Interviewer: The target is a secreted protein, with this sequence: MRTATTTALALTTVATLLATVGAASADSGTPSPGSTPTGDGAKALCKRVPKIEKRLERALDRLQGDAAQRGSISRLEKRVQNARKAGHSEIETYLNDKLTFRRSLVPTLEKRQKDLAPVKAWCKANKDGAGK

The starting nanobody, numbered sequentially along its chain, is: EVQLLESGGGEVQPGGSLRLSCAASGFISGNSPMSWYRQAPGKQREWVSTIRNSDSIKYAESVKGRFTISRDNAKNTLYLQMSSLRAEDTAVYYCAKLRYLSGGGLYGEVSYWGQGTLVTVKP

Modelled complex:
């Protein structure tokens, strides 16, 4: 995230909306509810399949990297080991809990890749969701 | 999804050589650790070798100096060059893609197994 300000004046946030006052009157501050979906979004999903594929690939590549790779499982394992060697048991516990979660992401993302493959085939066979 | 298919097994005389290949279909990160395992008749499957890249290779003591693991990421293929084969090397050899490494970098949980290829070293 390199430019979070301009647009926007926008992304202000904590479950709060834009927070900035606009040219609108004060009585327009109440947010409107979003509508519920009427379709499955297949057309939009089909358009995003290549981007999703690359994002999944990059995420797995990062997770499975060696200890020099930022965000990798191996790097976090090294930090757990270092905390253990230093006798910093509270840090070790915290990092080990983080490690357990990070390890769980690999099968999760692998399943998303597996599930995305038939979506890709469906999109190709169905005009990228442009049909009925 | 990833499928792994081993080839190159067969019968060989003691002292002989074989090269096993494991062709992967689907995406495997070049950082993903890959391993060879083997299972002799009536025995538990045992770890043989693991590679992440050319600077991160480990071998079981029983095969050090005789086996060489390598990978070609452009071909999506893992190799095991076996030489100085002995009767005790007779086994079904399995390719594995690991989720991550732990335990000193030797092994970890397996995401996908191959179907196996039989290596028989004749007595």

Designer: All the structures and binding effects we discuss are predicted by computation, and none is measured in a laboratory.

Interviewer: What does F27Q do in the binder's CDR1?

Designer: It is expected to hurt. F27 rests against the target's E57, and with glutamine the binder has no reliable placement, so the contacts cannot show why. The starting design remains the current lead.

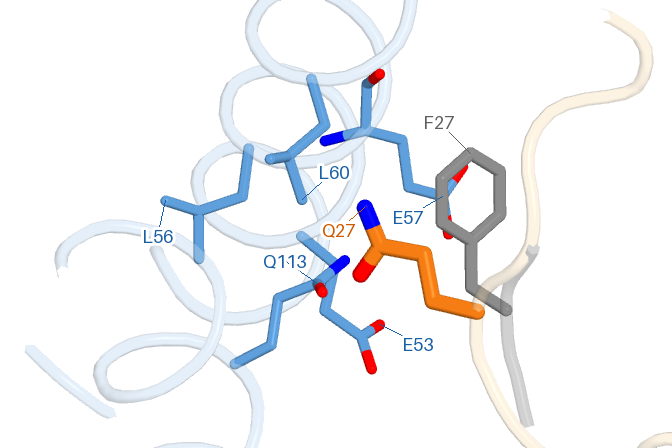
F27Q overlaid on the earlier pose, with the old side chain gray, the new one orange, and target residues including E57 and L60 blue. Only one of the repeated predictions is pictured each time, with dashes for its possible hydrogen bonds; the description keeps to bonds found in a majority of the models.

Interviewer: And R99L, in CDR3?

Designer: Predicted affinity is higher, making this the current lead. Arginine lies against target V106 and P107, with a backbone hydrogen bond to target Q64, whereas leucine only grazes them. The benefit may arise elsewhere, as binder S29, N31 and R52 gain contacts with target E110, L60 and Q64, respectively.

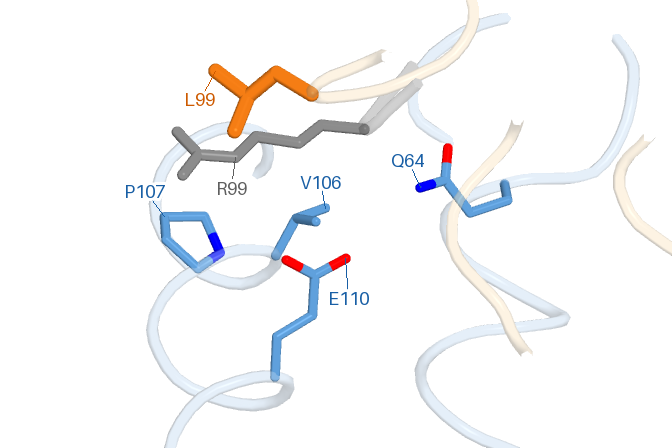
R99L beside target Q64, V106, P107 and E110.

Interviewer: What about P33N in CDR1?

Designer: The modelled interaction gets much weaker. Proline sits against target Q64, and asparagine leaves the pose uncertain. The rigid ring may both supply a contact and hold the loop in shape.

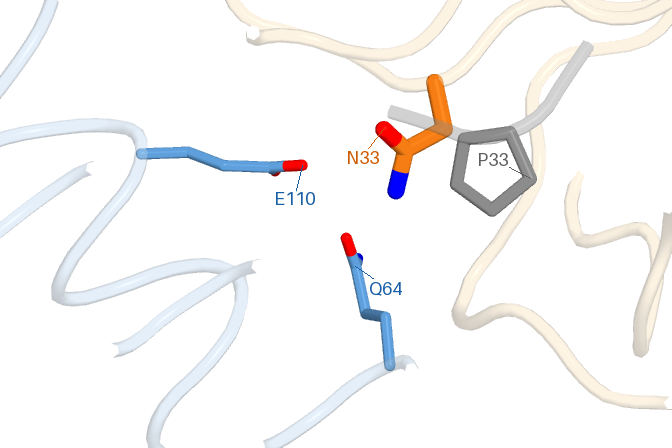
P33N with target Q64 and E110.

Interviewer: How does N31K fare in the same loop?

Designer: It lowers predicted affinity. Asparagine touches L60 and hydrogen-bonds to D61 and Q113 on the target. Lysine yields no dependable pose, perhaps because it is too long for this spot despite the acid nearby.

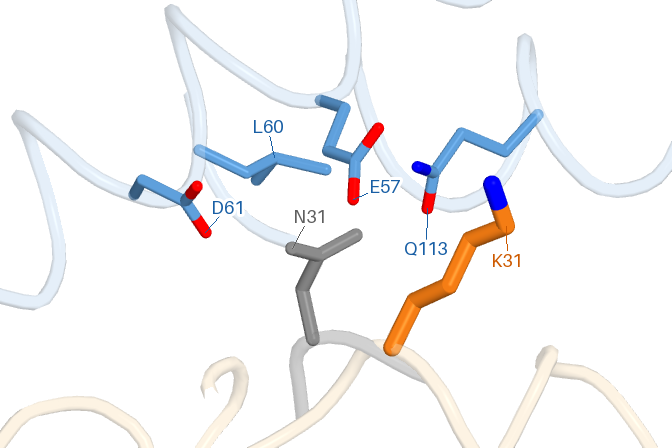
N31K near target L60, D61 and Q113.

Interviewer: What happens with S111D in CDR3?

Designer: It is expected to help, and joins the current lead. Serine has no consistent partner at this stage. Aspartate puts a negative charge near the target's equally negative E110, and binder S102 loses a hydrogen bond to target E77. These contacts do not explain the gain.

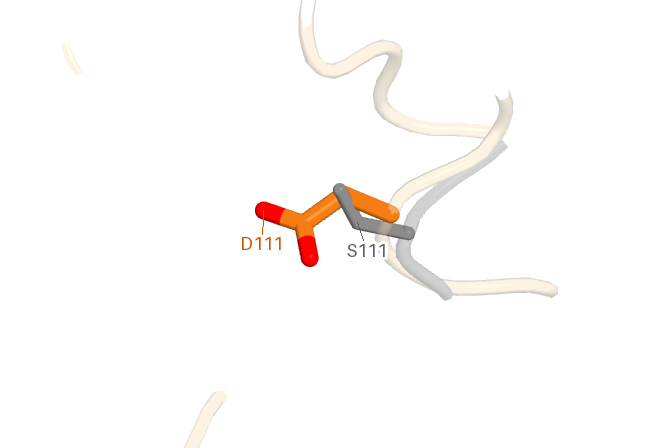
S111D, with no target residue close enough to draw.

Interviewer: Back in CDR1, what about F27L?

Designer: Predicted affinity falls sharply. In the current lead, F27 lies against target Q113 and K114. Leucine reaches both too, but binder S29 loses contact with target E110. A broad, flat ring may support the loop in a way a branched side chain cannot.

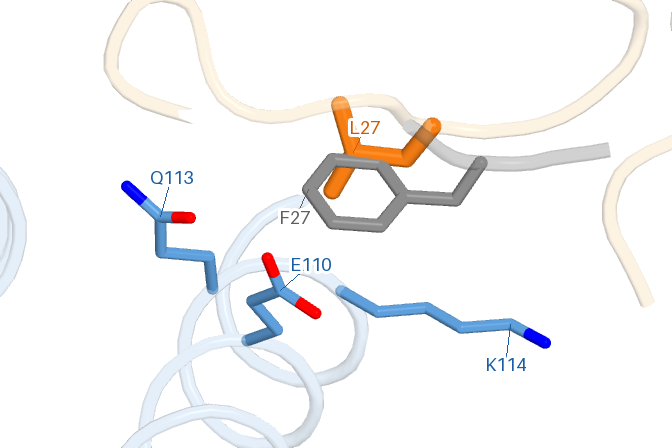
F27L beside target E110, Q113 and K114.

Interviewer: And Y100P in CDR3?

Designer: That is expected to hurt badly. Tyrosine nestles against target I73 and R103, while the proline variant cannot be placed with confidence. Proline removes the aromatic ring and constrains the backbone, and either could matter.

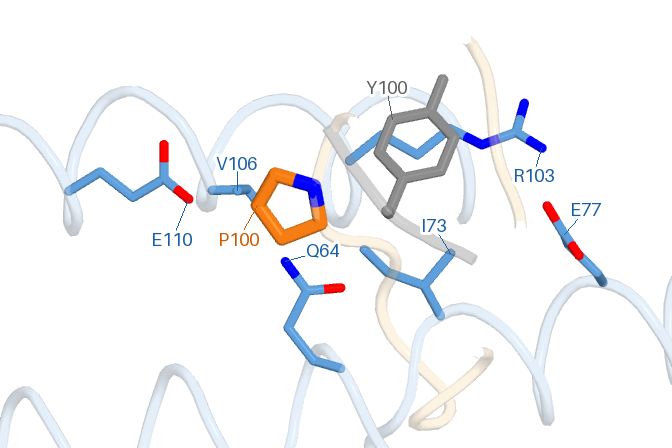
Y100P overlaid on the earlier pose, near target I73 and R103.

Interviewer: What does F27E do?

Designer: It makes the modelled interaction far weaker. The ring's contacts with target Q113 and K114 give way to an uncertain pose. Glutamate could in principle pair with that lysine, but charge appears to be no substitute for aromatic surface.

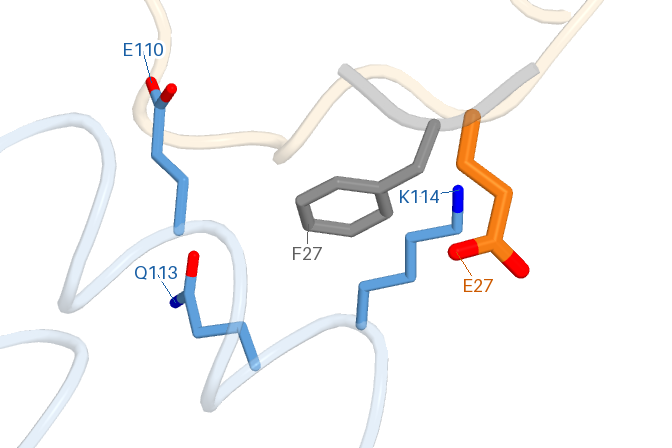
F27E with target E110, Q113 and K114.

Interviewer: How about K97H in CDR3?

Designer: Predicted affinity is lower. Lysine forms a salt bridge with target E110, while the shorter, mostly neutral histidine finds no lasting contact. Binder D111 also no longer sits near E110, but any relief from repulsion seems too small to offset the lost bridge.

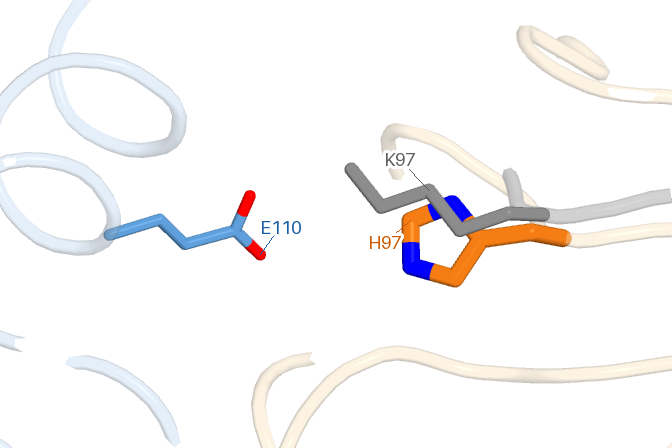
K97H and target E110.

Interviewer: What comes of F27W?

Designer: Predicted affinity is about the same, so the current lead keeps phenylalanine. Tryptophan retains the contacts with target Q113 and K114 and also reaches E110. A larger aromatic ring seems acceptable, without a clear benefit.

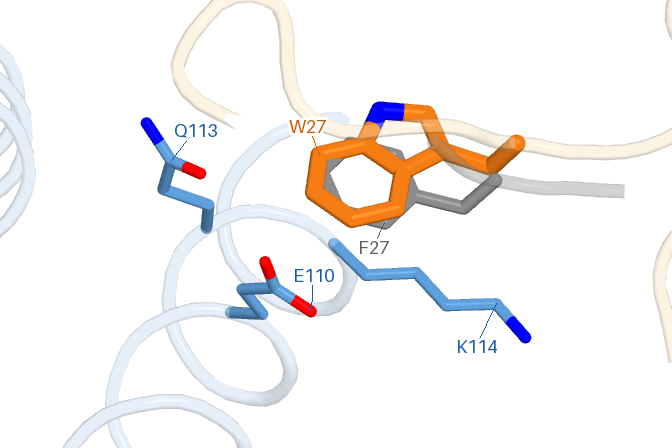
F27W alongside target E110, Q113 and K114.

Interviewer: What about N31T+G103A, in CDR1 and CDR3?

Designer: The modelled interaction gets much stronger, and this variant becomes the current lead. N31 by now touches only target L60. Threonine keeps that contact, adds target D61 and hydrogen-bonds to target Q64. G103 merely brushes target E77, whereas alanine fits against E77 and K78, with backbone hydrogen bonds to S74 and E77 on that helix.

Binder R52 also gains a hydrogen bond to the backbone of target D61 and a contact with G65. Binder L101 meets target D66, though binder S29 leaves target E110. Compact side chains may let both loops settle closer, but neither edit can be credited alone.

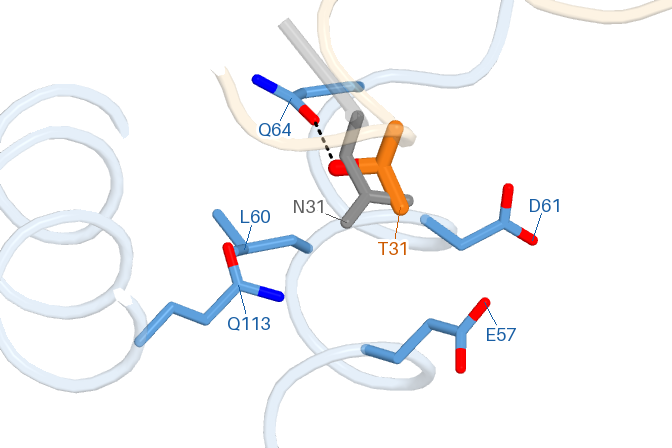
N31T with target L60, D61 and Q64.

Interviewer: How does D111Y fare in CDR3?

Designer: Predicted affinity is far lower. Tyrosine removes the like charge near target E110 but only skims that residue and P107. Binder Y100 gains a hydrogen bond to target E77, and binder E109 a salt bridge to target R103. However, binder T31 and R52 lose their hydrogen bonds to target Q64, and T31 leaves target L60, which may be the costlier change.

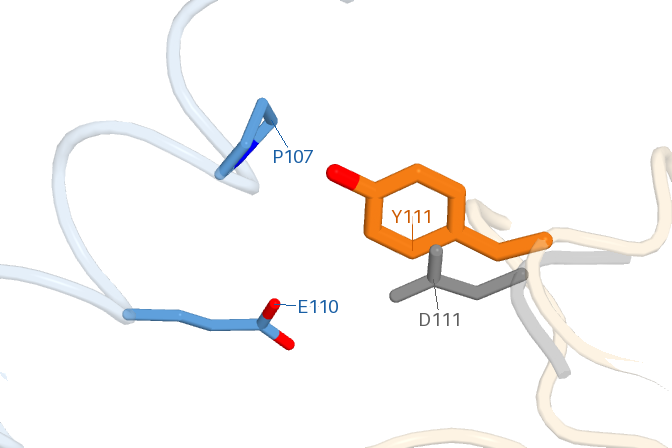
D111Y near target P107 and E110.

Interviewer: And F27N in CDR1?

Designer: It is expected to hurt a great deal. Where phenylalanine covers target Q113 and K114, the small, polar asparagine hardly reaches K114. Binder A103 also loses its packing against target E77 and K78, suggesting that the ring helps seat the whole binder.

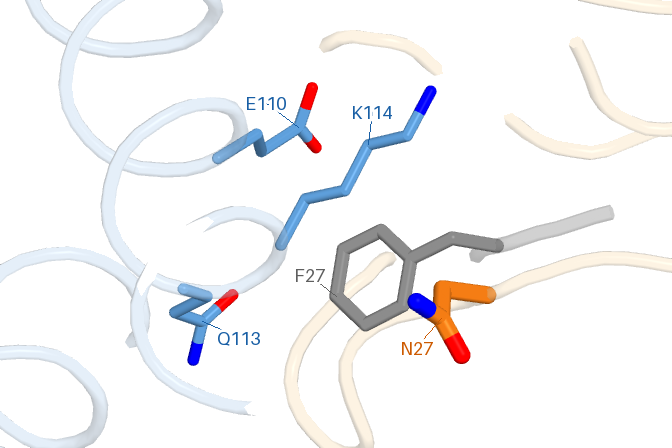
F27N beside target E110, Q113 and K114.

Interviewer: What does R52Q do in CDR2?

Designer: The modelled interaction is essentially unchanged, and arginine stays. On the target, it forms a salt bridge with D61, hydrogen-bonds to the D61 and Q64 backbones, and touches Q64 and G65. Glutamine hydrogen-bonds to D61's side chain and backbone and still touches Q64. A new salt bridge from binder K58 to target D66 may make up the difference.

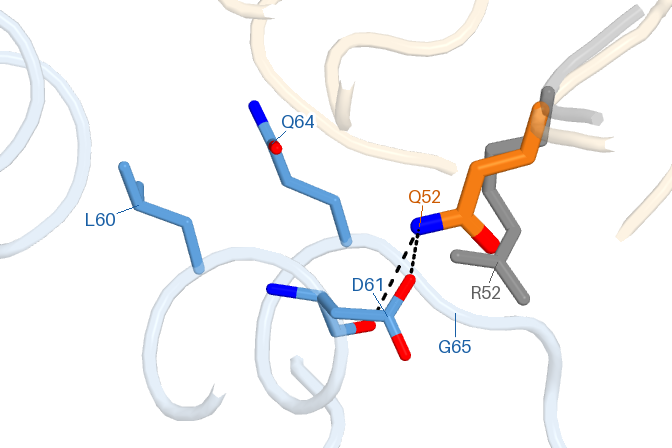
R52Q with target D61, Q64 and G65.

Interviewer: How about L99I+D111K, both in CDR3?

Designer: Together they lower predicted affinity greatly. Leucine's backbone hydrogen bond to target Q64, present in the current lead, gives way to glancing contacts with target V106 and P107. Lysine finds no steady partner, although the aspartate it replaces sits near target E110. Binder S29 and S102 gain contacts, but binder T31 loses target L60, D61 and Q64. Either edit could be responsible.

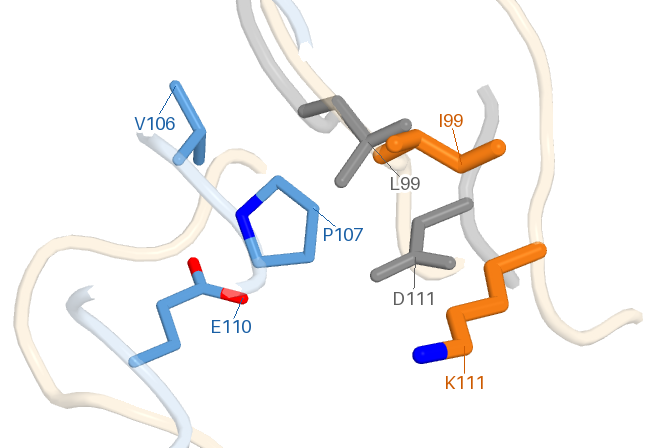
L99I+D111K near target V106, P107 and E110.

Interviewer: And Y100R+L101R in that loop?

Designer: The modelled interaction becomes much weaker. Tyrosine's contacts with target I73 and R103, and leucine's with target D66, give way to an unreliable pose. Losing hydrophobic surface and adding positive charge near R103 are plausible causes, though the edits cannot be separated.

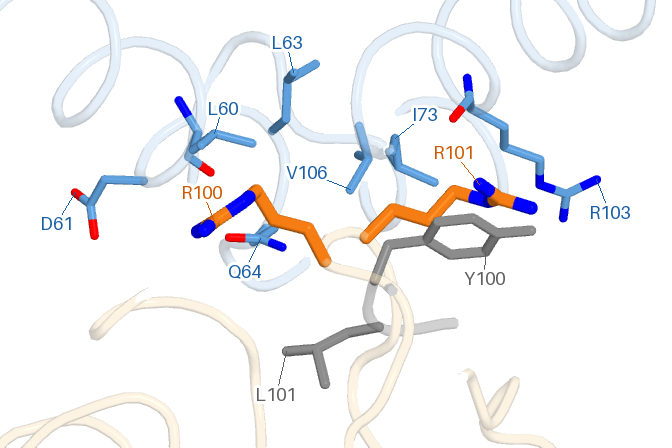
Y100R+L101R overlaid on the earlier pose, near target Q64, I73 and R103.

Interviewer: What happens with S102M+A103Q, further along CDR3?

Designer: This pair is expected to hurt considerably. Methionine touches target E77 and glutamine keeps a backbone hydrogen bond to it, but both positions lose their backbone bonds to target S74. Alanine's fit against target E77 and K78 disappears too. One or both longer side chains may hold the loop away from the helix.

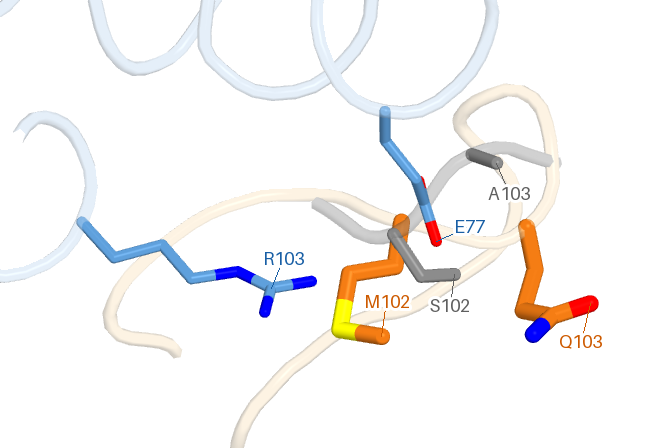
S102M+A103Q with target E77 and R103, the old binder overlaid on the new pose.

Interviewer: What about Y100L?

Designer: Predicted affinity drops steeply. Leucine still meets target I73 and R103 but lacks tyrosine's hydrogen bond to R103, and binder T31 loses target L60, D61 and Q64. Hydrophobic contact alone seems insufficient here.

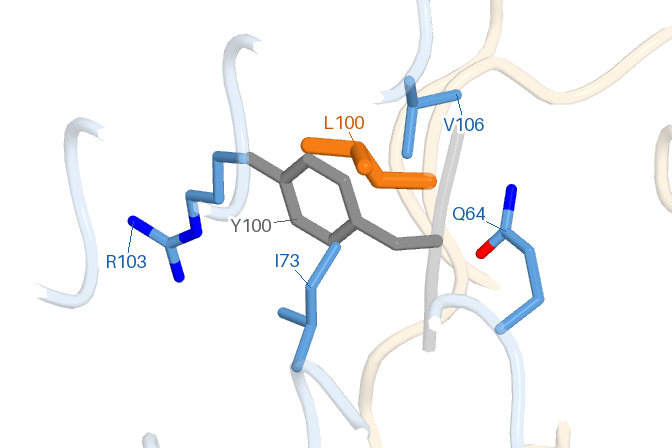
Y100L among target Q64, I73, R103 and V106.

Interviewer: Which design comes out best overall?

Designer: The one carrying N31T+R99L+G103A+S111D, with a confidently modelled interface and far higher predicted affinity than the start. Its sequence is: EVQLLESGGGEVQPGGSLRLSCAASGFISGTSPMSWYRQAPGKQREWVSTIRNSDSIKYAESVKGRFTISRDNAKNTLYLQMSSLRAEDTAVYYCAKLLYLSAGGLYGEVDYWGQGTLVTVKP

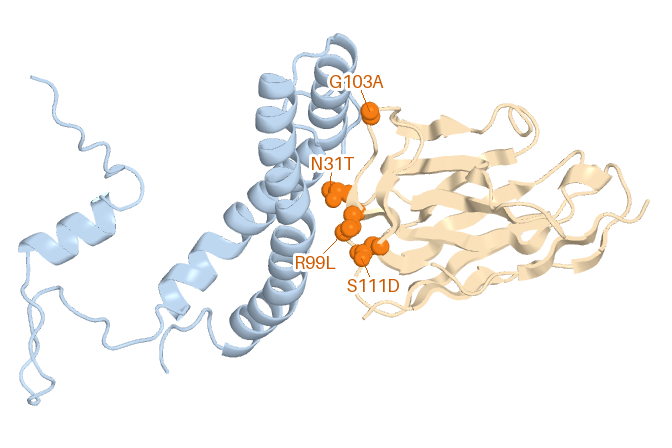
The whole final complex, with the target pale blue, the binder pale orange, and side chains that differ from the start as orange spheres.

Interviewer: So what does this target want from a binder?

Designer: The predictions favor an aromatic ring at binder position 27, against target Q113 and K114, and tyrosine at 100, against target I73 and R103. They favor lysine at 97 to pair with target E110. Around target Q64, they prefer proline at 33 and leucine at 99, and accept arginine or glutamine as a hydrogen-bond donor at 52.

Threonine at 31 and alanine at 103 are favored as a pair, with small residues at 102 and 103 apparently letting the backbone reach target S74. Aspartate is preferred at 111, for reasons the contacts leave open.

The models argue against nonaromatic residues at 27 or 100, lysine at 31, tyrosine at 111, and enlarging 102 and 103 together. They also caution against adding a charge merely because the target has an opposite one nearby.